# A nanobody interface with Bacillus 3-oxoacyl-ACP synthase

The target was a 3-oxoacyl-ACP synthase from the Bacillus cereus group, possibly a single domain of it, and the binder was a 120-residue nanobody. All structures and binding changes were computed from predicted interfaces, and none was measured.

Target sequence: MGINELIEEQTKIKRPILTPEEQEIIEKKIIDSYTSESEILLTYFEDGRLLTCYMTVVNMNSLKRSITCTDPYHNKIKINFKDIIHIQ

Starting design: DVQLVESGGGLVQAGGSLGLSCAASGTIANTISMGWYRQAPGKQREMVATSGLLYSTHYADSAKGRFTISRDNAKNTVYLQMNSLKPEDTAVYYCNYKVYSRGSGETNYWGQGTQVTVSS

A model of the two together, with the target as the first chain:
């Protein structure tokens, strides 16, 4: 294990815990992006870090509790709902 | 194209329990939210409990701790278990399915309602 791996582990955070009210706001914004085909600025948790990207929601899967988004370059990204932390 | 059939309403004494169910017929997409609303005479329809599309269950303050919403997505059925019933819970209970479509918005489906009467 190299020094870079130790530094990366020291800077990782735990998944933020959201209140039910925050979760409801996020769900409404996801649904609005899906139904209106509108772009949102989405912050999500991945591997101990928060990432913030412009995305458009193109699919929602209630059984898997996940969404599929596209970024401005048309890459598809699947994000579990629990990993979505904030939508501006 | 979607029809909702509610069942389980009736007359019950205060402190009793009652289970409501609502089954949807027709083709249902994976993008639905389900909920229960109620309307007492002379009052506005109010949310009782909702089961969100992606996440959480929400309850009106008057229902917390007494009512439980659950759903069976394979059967397109939503349930409301009501315990510790009070006369104030007397109302017509409606199920609601919200179907979300990309580019076209939200479509609401409502049941015809089932009467719940709680006697003292």
């Amino acid at each position: 294990m190299g020094i870079n791996e130790l530094i990366e582990e020291q800077t990782k955070i735990k998944r933020p815990i959201l209140t039910p009210e925050e979760q409801e706001i996020i769900e409404k914004k996801i649904i609005d992006s899906y139904t209106s085909e509108s772009e949102i600025l989405l912050t999500y948790f991945e591997d101990g870090r928060l990432l913030t990207c412009y995305m458009t929601v193109v699919n929602m899967n209630s059984l898997k509790r996940s969404i599929t988004c596209t970024d401005p370059y048309h890459n598809k990204i699947k994000i579990n709902f629990k990993d979505i932390i904030h939508i501006q | 194209d979607v029809q909702l059939v509610e069942s389980g309403g009736g007359l019950v004494q205060a402190g009793g329990s009652l289970g409501l169910s609502c089954a949807a017929s027709g083709t249902i997409a994976n993008t639905i939210s389900m909920g229960w609303y109620r309307q007492a005479p002379g009052k506005q329809r109010e949310m009782v409990a909702t089961s969100g599309l992606l996440y959480s269950t929400h309850y009106a303050d008057s229902a917390k701790g007494r009512f439980t919403i659950s759903r069976d997505n394979a059967k397109n059925t939503v349930y409301l278990q009501m315990n510790s019933l009070k006369p104030e819970d007397t109302a017509v209970y409606y199920c609601n399915y919200k179907v979300y479509s990309r580019g076209s918005g939200e479509t609401n489906y409502w049941g015809q309602g089932t009467q719940v009467t709680v006697s003292s």

Residues were numbered sequentially along each chain, without an antibody numbering scheme. In the starting model, the binder's CDR2 loop lay between a target helix and the neighbouring strands, with Leu54 against target Ile30 and Phe81. CDR1 touched target Met60 and Ser62. In CDR3, Tyr100 rested on target Ile31, Tyr34 and Thr35, while Arg102 formed a salt bridge with target Glu37. Every change was made in the binder, on the best design so far.

## CDR2 and the flanking loops

Swapping in p.Tyr55Glu gave a stronger predicted binder. The tyrosine had rested against target Gln23, Arg65, Phe81 and Lys82, whereas the glutamate kept only Arg65 and formed a salt bridge with it. An acid probably suited this basic patch better than a bulky ring. The change was carried forward.

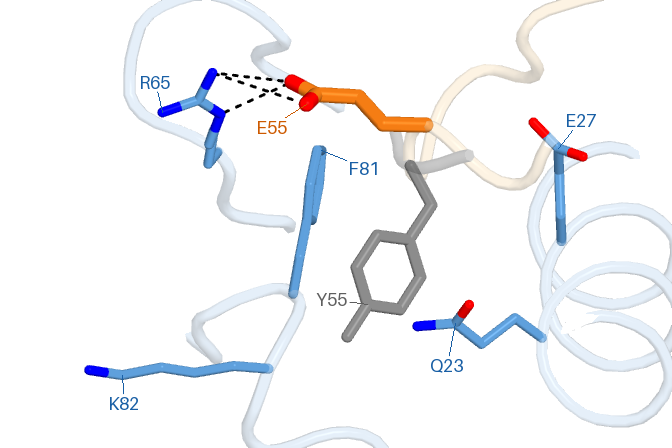
The p.Tyr55Glu change near target Arg65, Phe81 and Lys82, with the old side chain gray, the new one orange and target residues blue. The close-ups each come from a single predicted structure, whose polar contacts are dashed; the text goes by what most predictions agree on, which may be fewer bonds.

For the variant combining p.Ser33Asn, p.Glu55Tyr and p.Gly103His, computed affinity fell below that of the best design so far. Asn33 gained a hydrogen bond to target Glu27, but the restored tyrosine replaced the salt bridge to target Arg65 with a hydrogen bond. His103 lost the glycine's backbone bond to target Thr35. Either loss may have contributed.

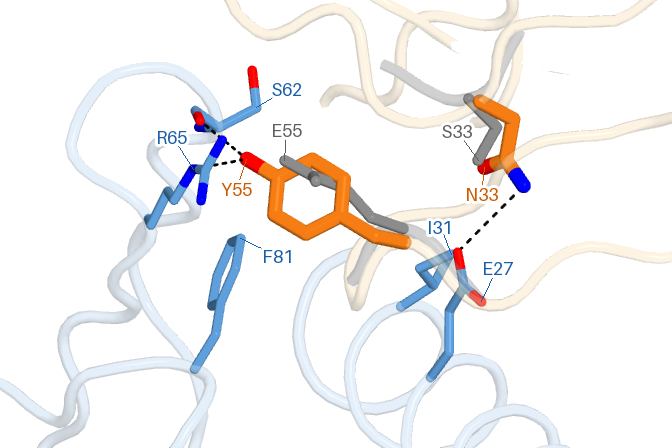
The p.Glu55Tyr and p.Ser33Asn changes near target Glu27, Ser62 and Arg65.

Against the target, the form with p.Thr31Gly and p.Leu53Pro was predicted to perform far better. Gly31 gave up the threonine's contacts with target Tyr34 and Met60 and made a backbone hydrogen bond to target Ser62. Pro53 retained the leucine's packing against target Glu27, Ile31 and Met60, and its backbone bonded to Ser62 instead of Glu27. Compact residues may have let both loops settle closer, although Glu55 lost its salt bridge. Both changes were kept, their separate contributions unknown.

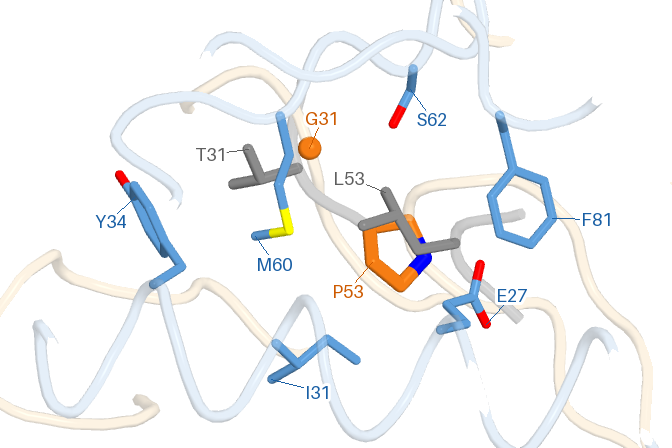
The p.Leu53Pro and p.Thr31Gly changes near target Glu27, Ile31, Met60 and Ser62.

The variant with p.Leu54Asn and p.Tyr100Asp appeared in the model to bind far less strongly. It could not be placed reliably on the target. Leu54 had nestled among target Ile30, Ile67 and Phe81, and Tyr100 had covered target Ile31, Tyr34, Thr35 and Met60. Small polar side chains were presumably poor partners for these largely nonpolar surfaces.

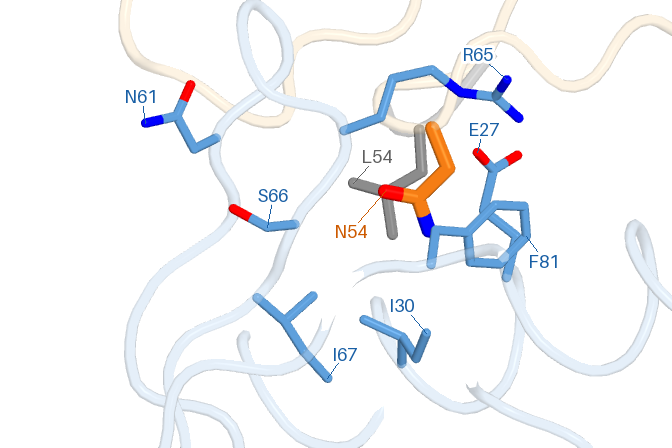
The p.Leu54Asn change, laid onto the earlier design's pose, near target Ile30, Ile67 and Phe81.

Introducing p.Gly31Met, p.Ile32Asn and p.Ser104Leu weakened predicted binding. Met31 reached target Tyr34 and Met60 but lost the backbone bond to target Ser62, and binder Asn30 lost its bonds to target Asn61 and Ser62. Asn32 made no lasting contact, while Leu104 preserved the backbone bond to target Thr35. The pattern suggested that CDR1 had been displaced.

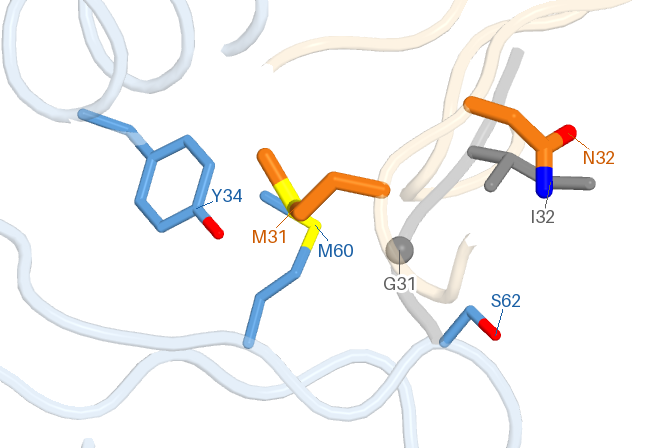
The p.Gly31Met and p.Ile32Asn changes near target Tyr34, Met60 and Ser62.

With p.Leu54Ile and p.Gly103Leu, computed affinity decreased. Ile54 still touched target Glu27, Ile30 and Phe81 but no longer reached Arg65, Ser66 or Ile67. Leu103 lost the glycine's backbone bonds to target Tyr34 and Thr35, so both loops had surrendered contacts.

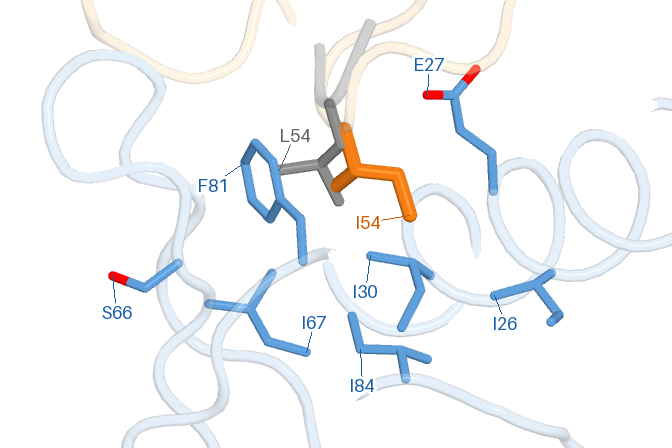
The p.Leu54Ile change near target Ile30, Ser66, Ile67 and Phe81.

The form carrying p.Leu54Ile alone was predicted to perform worse than the best design so far. Contacts with target Ser66 and Ile67 disappeared, as did the backbone bond to target Arg65, and a regained Glu55 salt bridge did not compensate. Isoleucine is as hydrophobic as leucine but branches nearer the backbone, so shape probably mattered in this pocket.

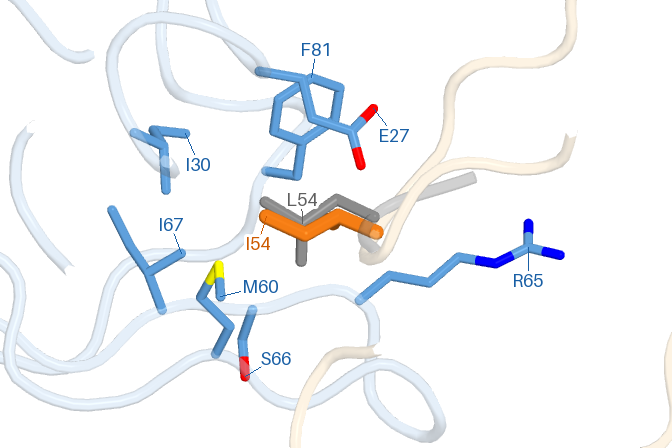
The single p.Leu54Ile change near target Ile30, Arg65, Ile67 and Phe81.

In the model, the p.Ser101Asn variant bound about as strongly as the best design so far. Both side chains at this CDR3 position only grazed target Tyr34 and Thr35, and the serine was retained.

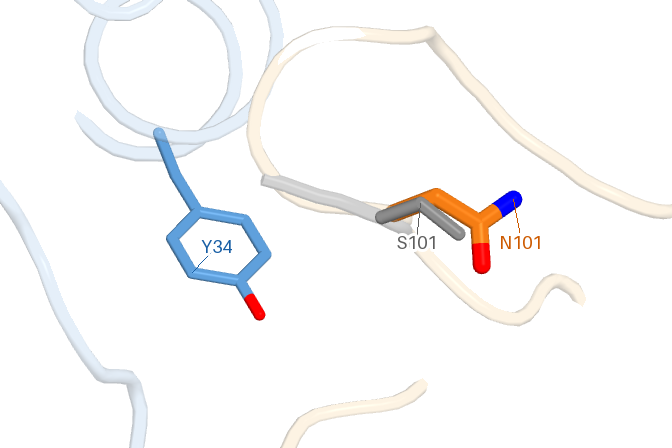
The p.Ser101Asn change beside target Tyr34.

## CDR2 and CDR1 along the target helix

Swapping in p.Glu55Gly, p.Ser56Val and p.His58Lys strengthened predicted binding. Gly55 lost contact with target Arg65 but kept its backbone bond to target Glu27. Val56 gave up the serine's side-chain bond to Glu27 and extended its packing to target Glu24 and Phe81. Lys58 stayed against Glu24 without the histidine's hydrogen bond. The added nonpolar contact may have helped, although no change was tested alone. All three were carried forward.

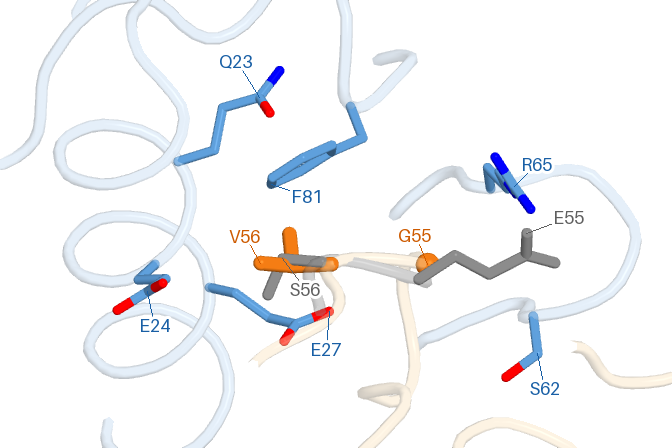
The p.Ser56Val and p.Glu55Gly changes near target Gln23, Glu24, Glu27 and Phe81.

For the variant with p.Gly31Phe, p.Ile32Leu and p.Pro53Ser, computed affinity dropped sharply. All three positions lost their backbone bonds to target Ser62. Phe31 instead leaned against that serine, Leu32 met target Ile31 and Thr35, and Ser53 scarcely touched the surface the proline had covered. Bulk at binder position 31 and lost packing at 53 were plausible causes.

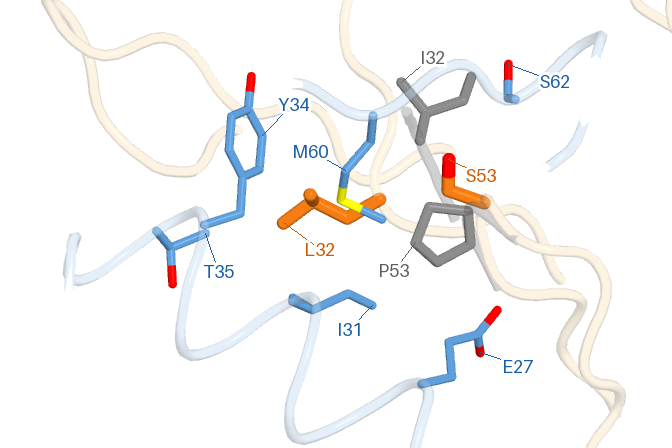
The p.Pro53Ser and p.Ile32Leu changes near target Ile31, Thr35, Met60 and Ser62.

## CDR3 and the other loops

The form with p.Lys98Arg and p.Asn108Asp was predicted to perform on a par with the best design so far. Neither CDR3 position held a persistent target contact before or after, and the changes were not kept.

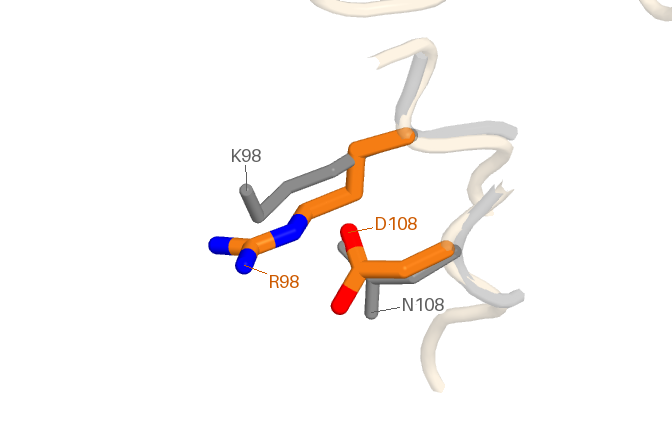
The p.Lys98Arg and p.Asn108Asp changes, with no target residue close enough to be drawn.

The variant with p.Asn30Thr and p.Leu54Pro appeared to bind far less strongly in the model. Binder position 30 stayed at the fringe of the interface. Pro54 kept contact with target Ile30, Ile67 and Phe81 but lost Arg65 and Ser66. Proline has no backbone NH to donate, and both it and binder Gly55 lost their bonds to target Glu27.

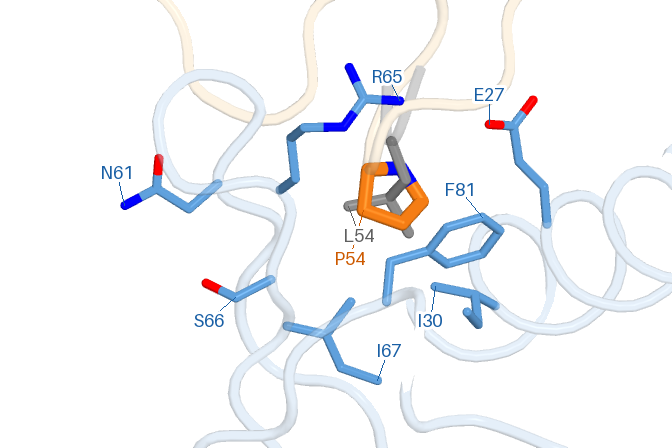
The p.Leu54Pro change near target Glu27, Ile30, Ile67 and Phe81.

Introducing p.Arg102Gln and p.Gly103His left predicted binding about the same. Gln102 still touched target Tyr34 and Glu37 but lost the salt bridge, and binder positions 103 and 104 lost their backbone bonds to the helix. These polar contacts were apparently dispensable here, unless a new backbone bond from binder Gly31 to target Met60 offset them. Neither change was kept.

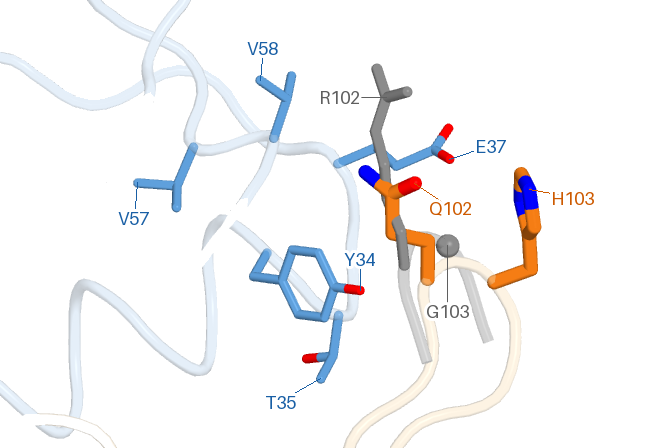
The p.Arg102Gln and p.Gly103His changes near target Tyr34, Thr35 and Glu37.

With p.Gly52Ser, p.Ser101Thr and p.Gly105Asn, computed affinity decreased. The two CDR3 positions had little or no target contact in either form. Ser52 gained a hydrogen bond to target Glu27, but binder Pro53 and Gly55 lost their contacts with that glutamate. The new side chain may have disturbed the CDR2 fit.

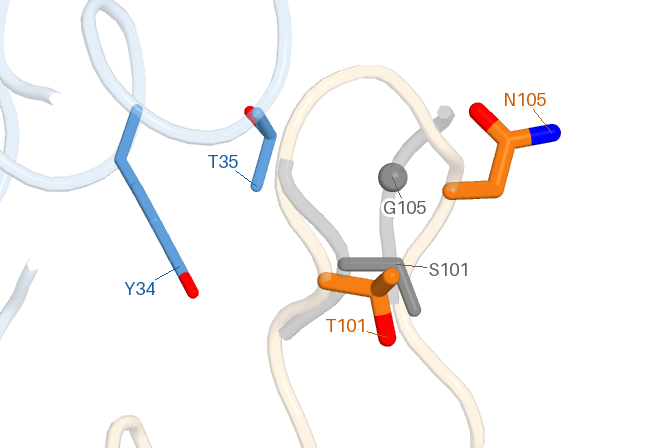
The p.Ser101Thr and p.Gly105Asn changes near target Tyr34 and Thr35.

The form with p.Asn30Asp and p.Ser101Asn was predicted to match the best design so far. Where the asparagine had only brushed the target, Asp30 touched target Asn61 and bonded to the Ser62 backbone. Asn101 again remained peripheral. The new bond brought no evident benefit, and the variant was set aside.

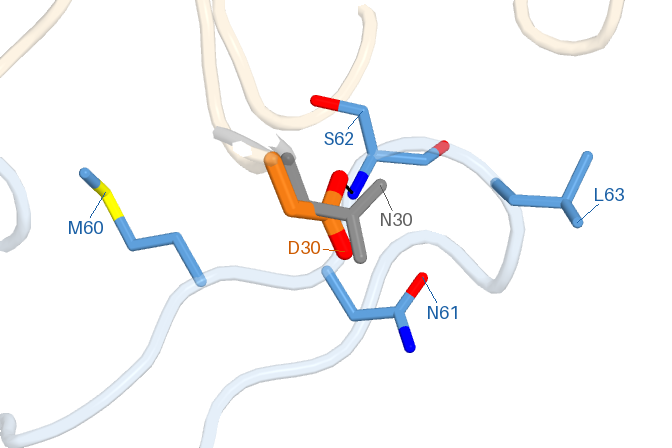
The p.Asn30Asp change near target Asn61 and Ser62.

The variant with p.Leu54Ile, p.Lys58Arg and p.Arg102Ser was modelled as binding far less strongly. Ile54 lost target Arg65 and Ser66, while Arg58 rested on target Glu24 as the lysine had. Ser102 exchanged the salt bridge to target Glu37 for a hydrogen bond and no longer reached target Val58. Isoleucine had already been unfavourable alone, and shortening residue 102 may have added to the cost.

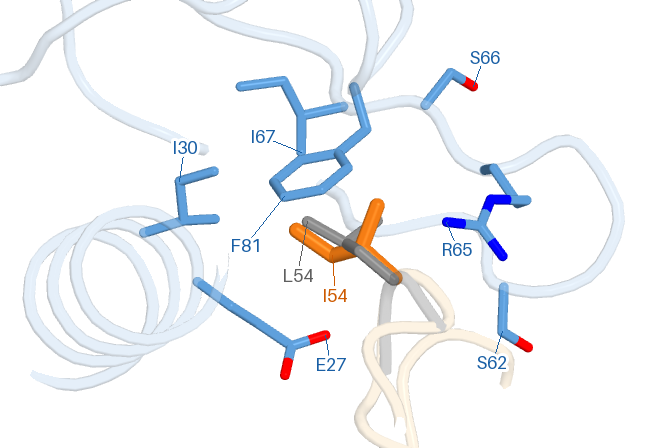
The p.Leu54Ile change near target Glu27, Arg65, Ser66 and Phe81.

Swapping in p.Asn30Thr alone left predicted binding essentially unchanged, and it was not kept. The threonine turned a glancing contact into a hydrogen bond with the target Met60 backbone. This neutral result pointed to p.Leu54Pro as the likely cause of the large loss when the two were paired.

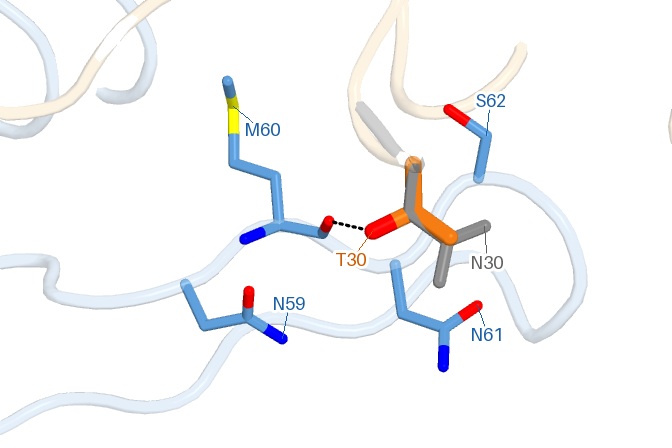
The p.Asn30Thr change near target Met60, Asn61 and Ser62.

## The whole interface

The best design overall carried p.Thr31Gly, p.Leu53Pro, p.Tyr55Gly, p.Ser56Val and p.His58Lys. It was predicted to bind far better than the starting design, with a confidently modelled interface.

Final design: DVQLVESGGGLVQAGGSLGLSCAASGTIANGISMGWYRQAPGKQREMVATSGPLGVTKYADSAKGRFTISRDNAKNTVYLQMNSLKPEDTAVYYCNYKVYSRGSGETNYWGQGTQVTVSS

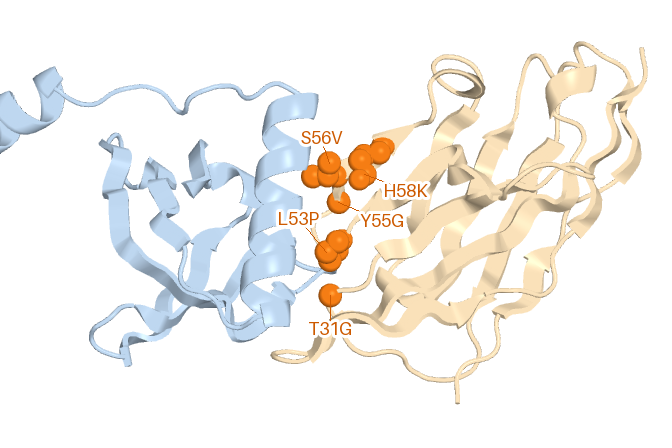
The final complex, with the target pale blue, the binder pale orange and side chains that differ from the start as orange spheres.

The predictions favoured an interface centred on CDR2, with Leu54 in the pocket lined by target Ile30, Ile67 and Phe81. Around it, they favoured compact binder residues: Gly31 and Pro53 with backbone bonds to target Ser62, and Gly55 and Val56 with backbone bonds to target Glu27. The valine also supplied nonpolar packing, with Lys58 nearby against target Glu24. These preferences came from grouped changes. Binder Tyr100 covered the helix around target Tyr34, although its contribution was never isolated.

Binder positions 30, 98, 101 and 108 tolerated the substitutions tried, and the Arg102 salt bridge appeared optional. The predictions argued against replacing Leu54, even with isoleucine, and more tentatively against bulk at binder position 31 or small polar residues at 53 and 100. Overall, they favoured close shape fit over additional hydrogen bonds at the rim.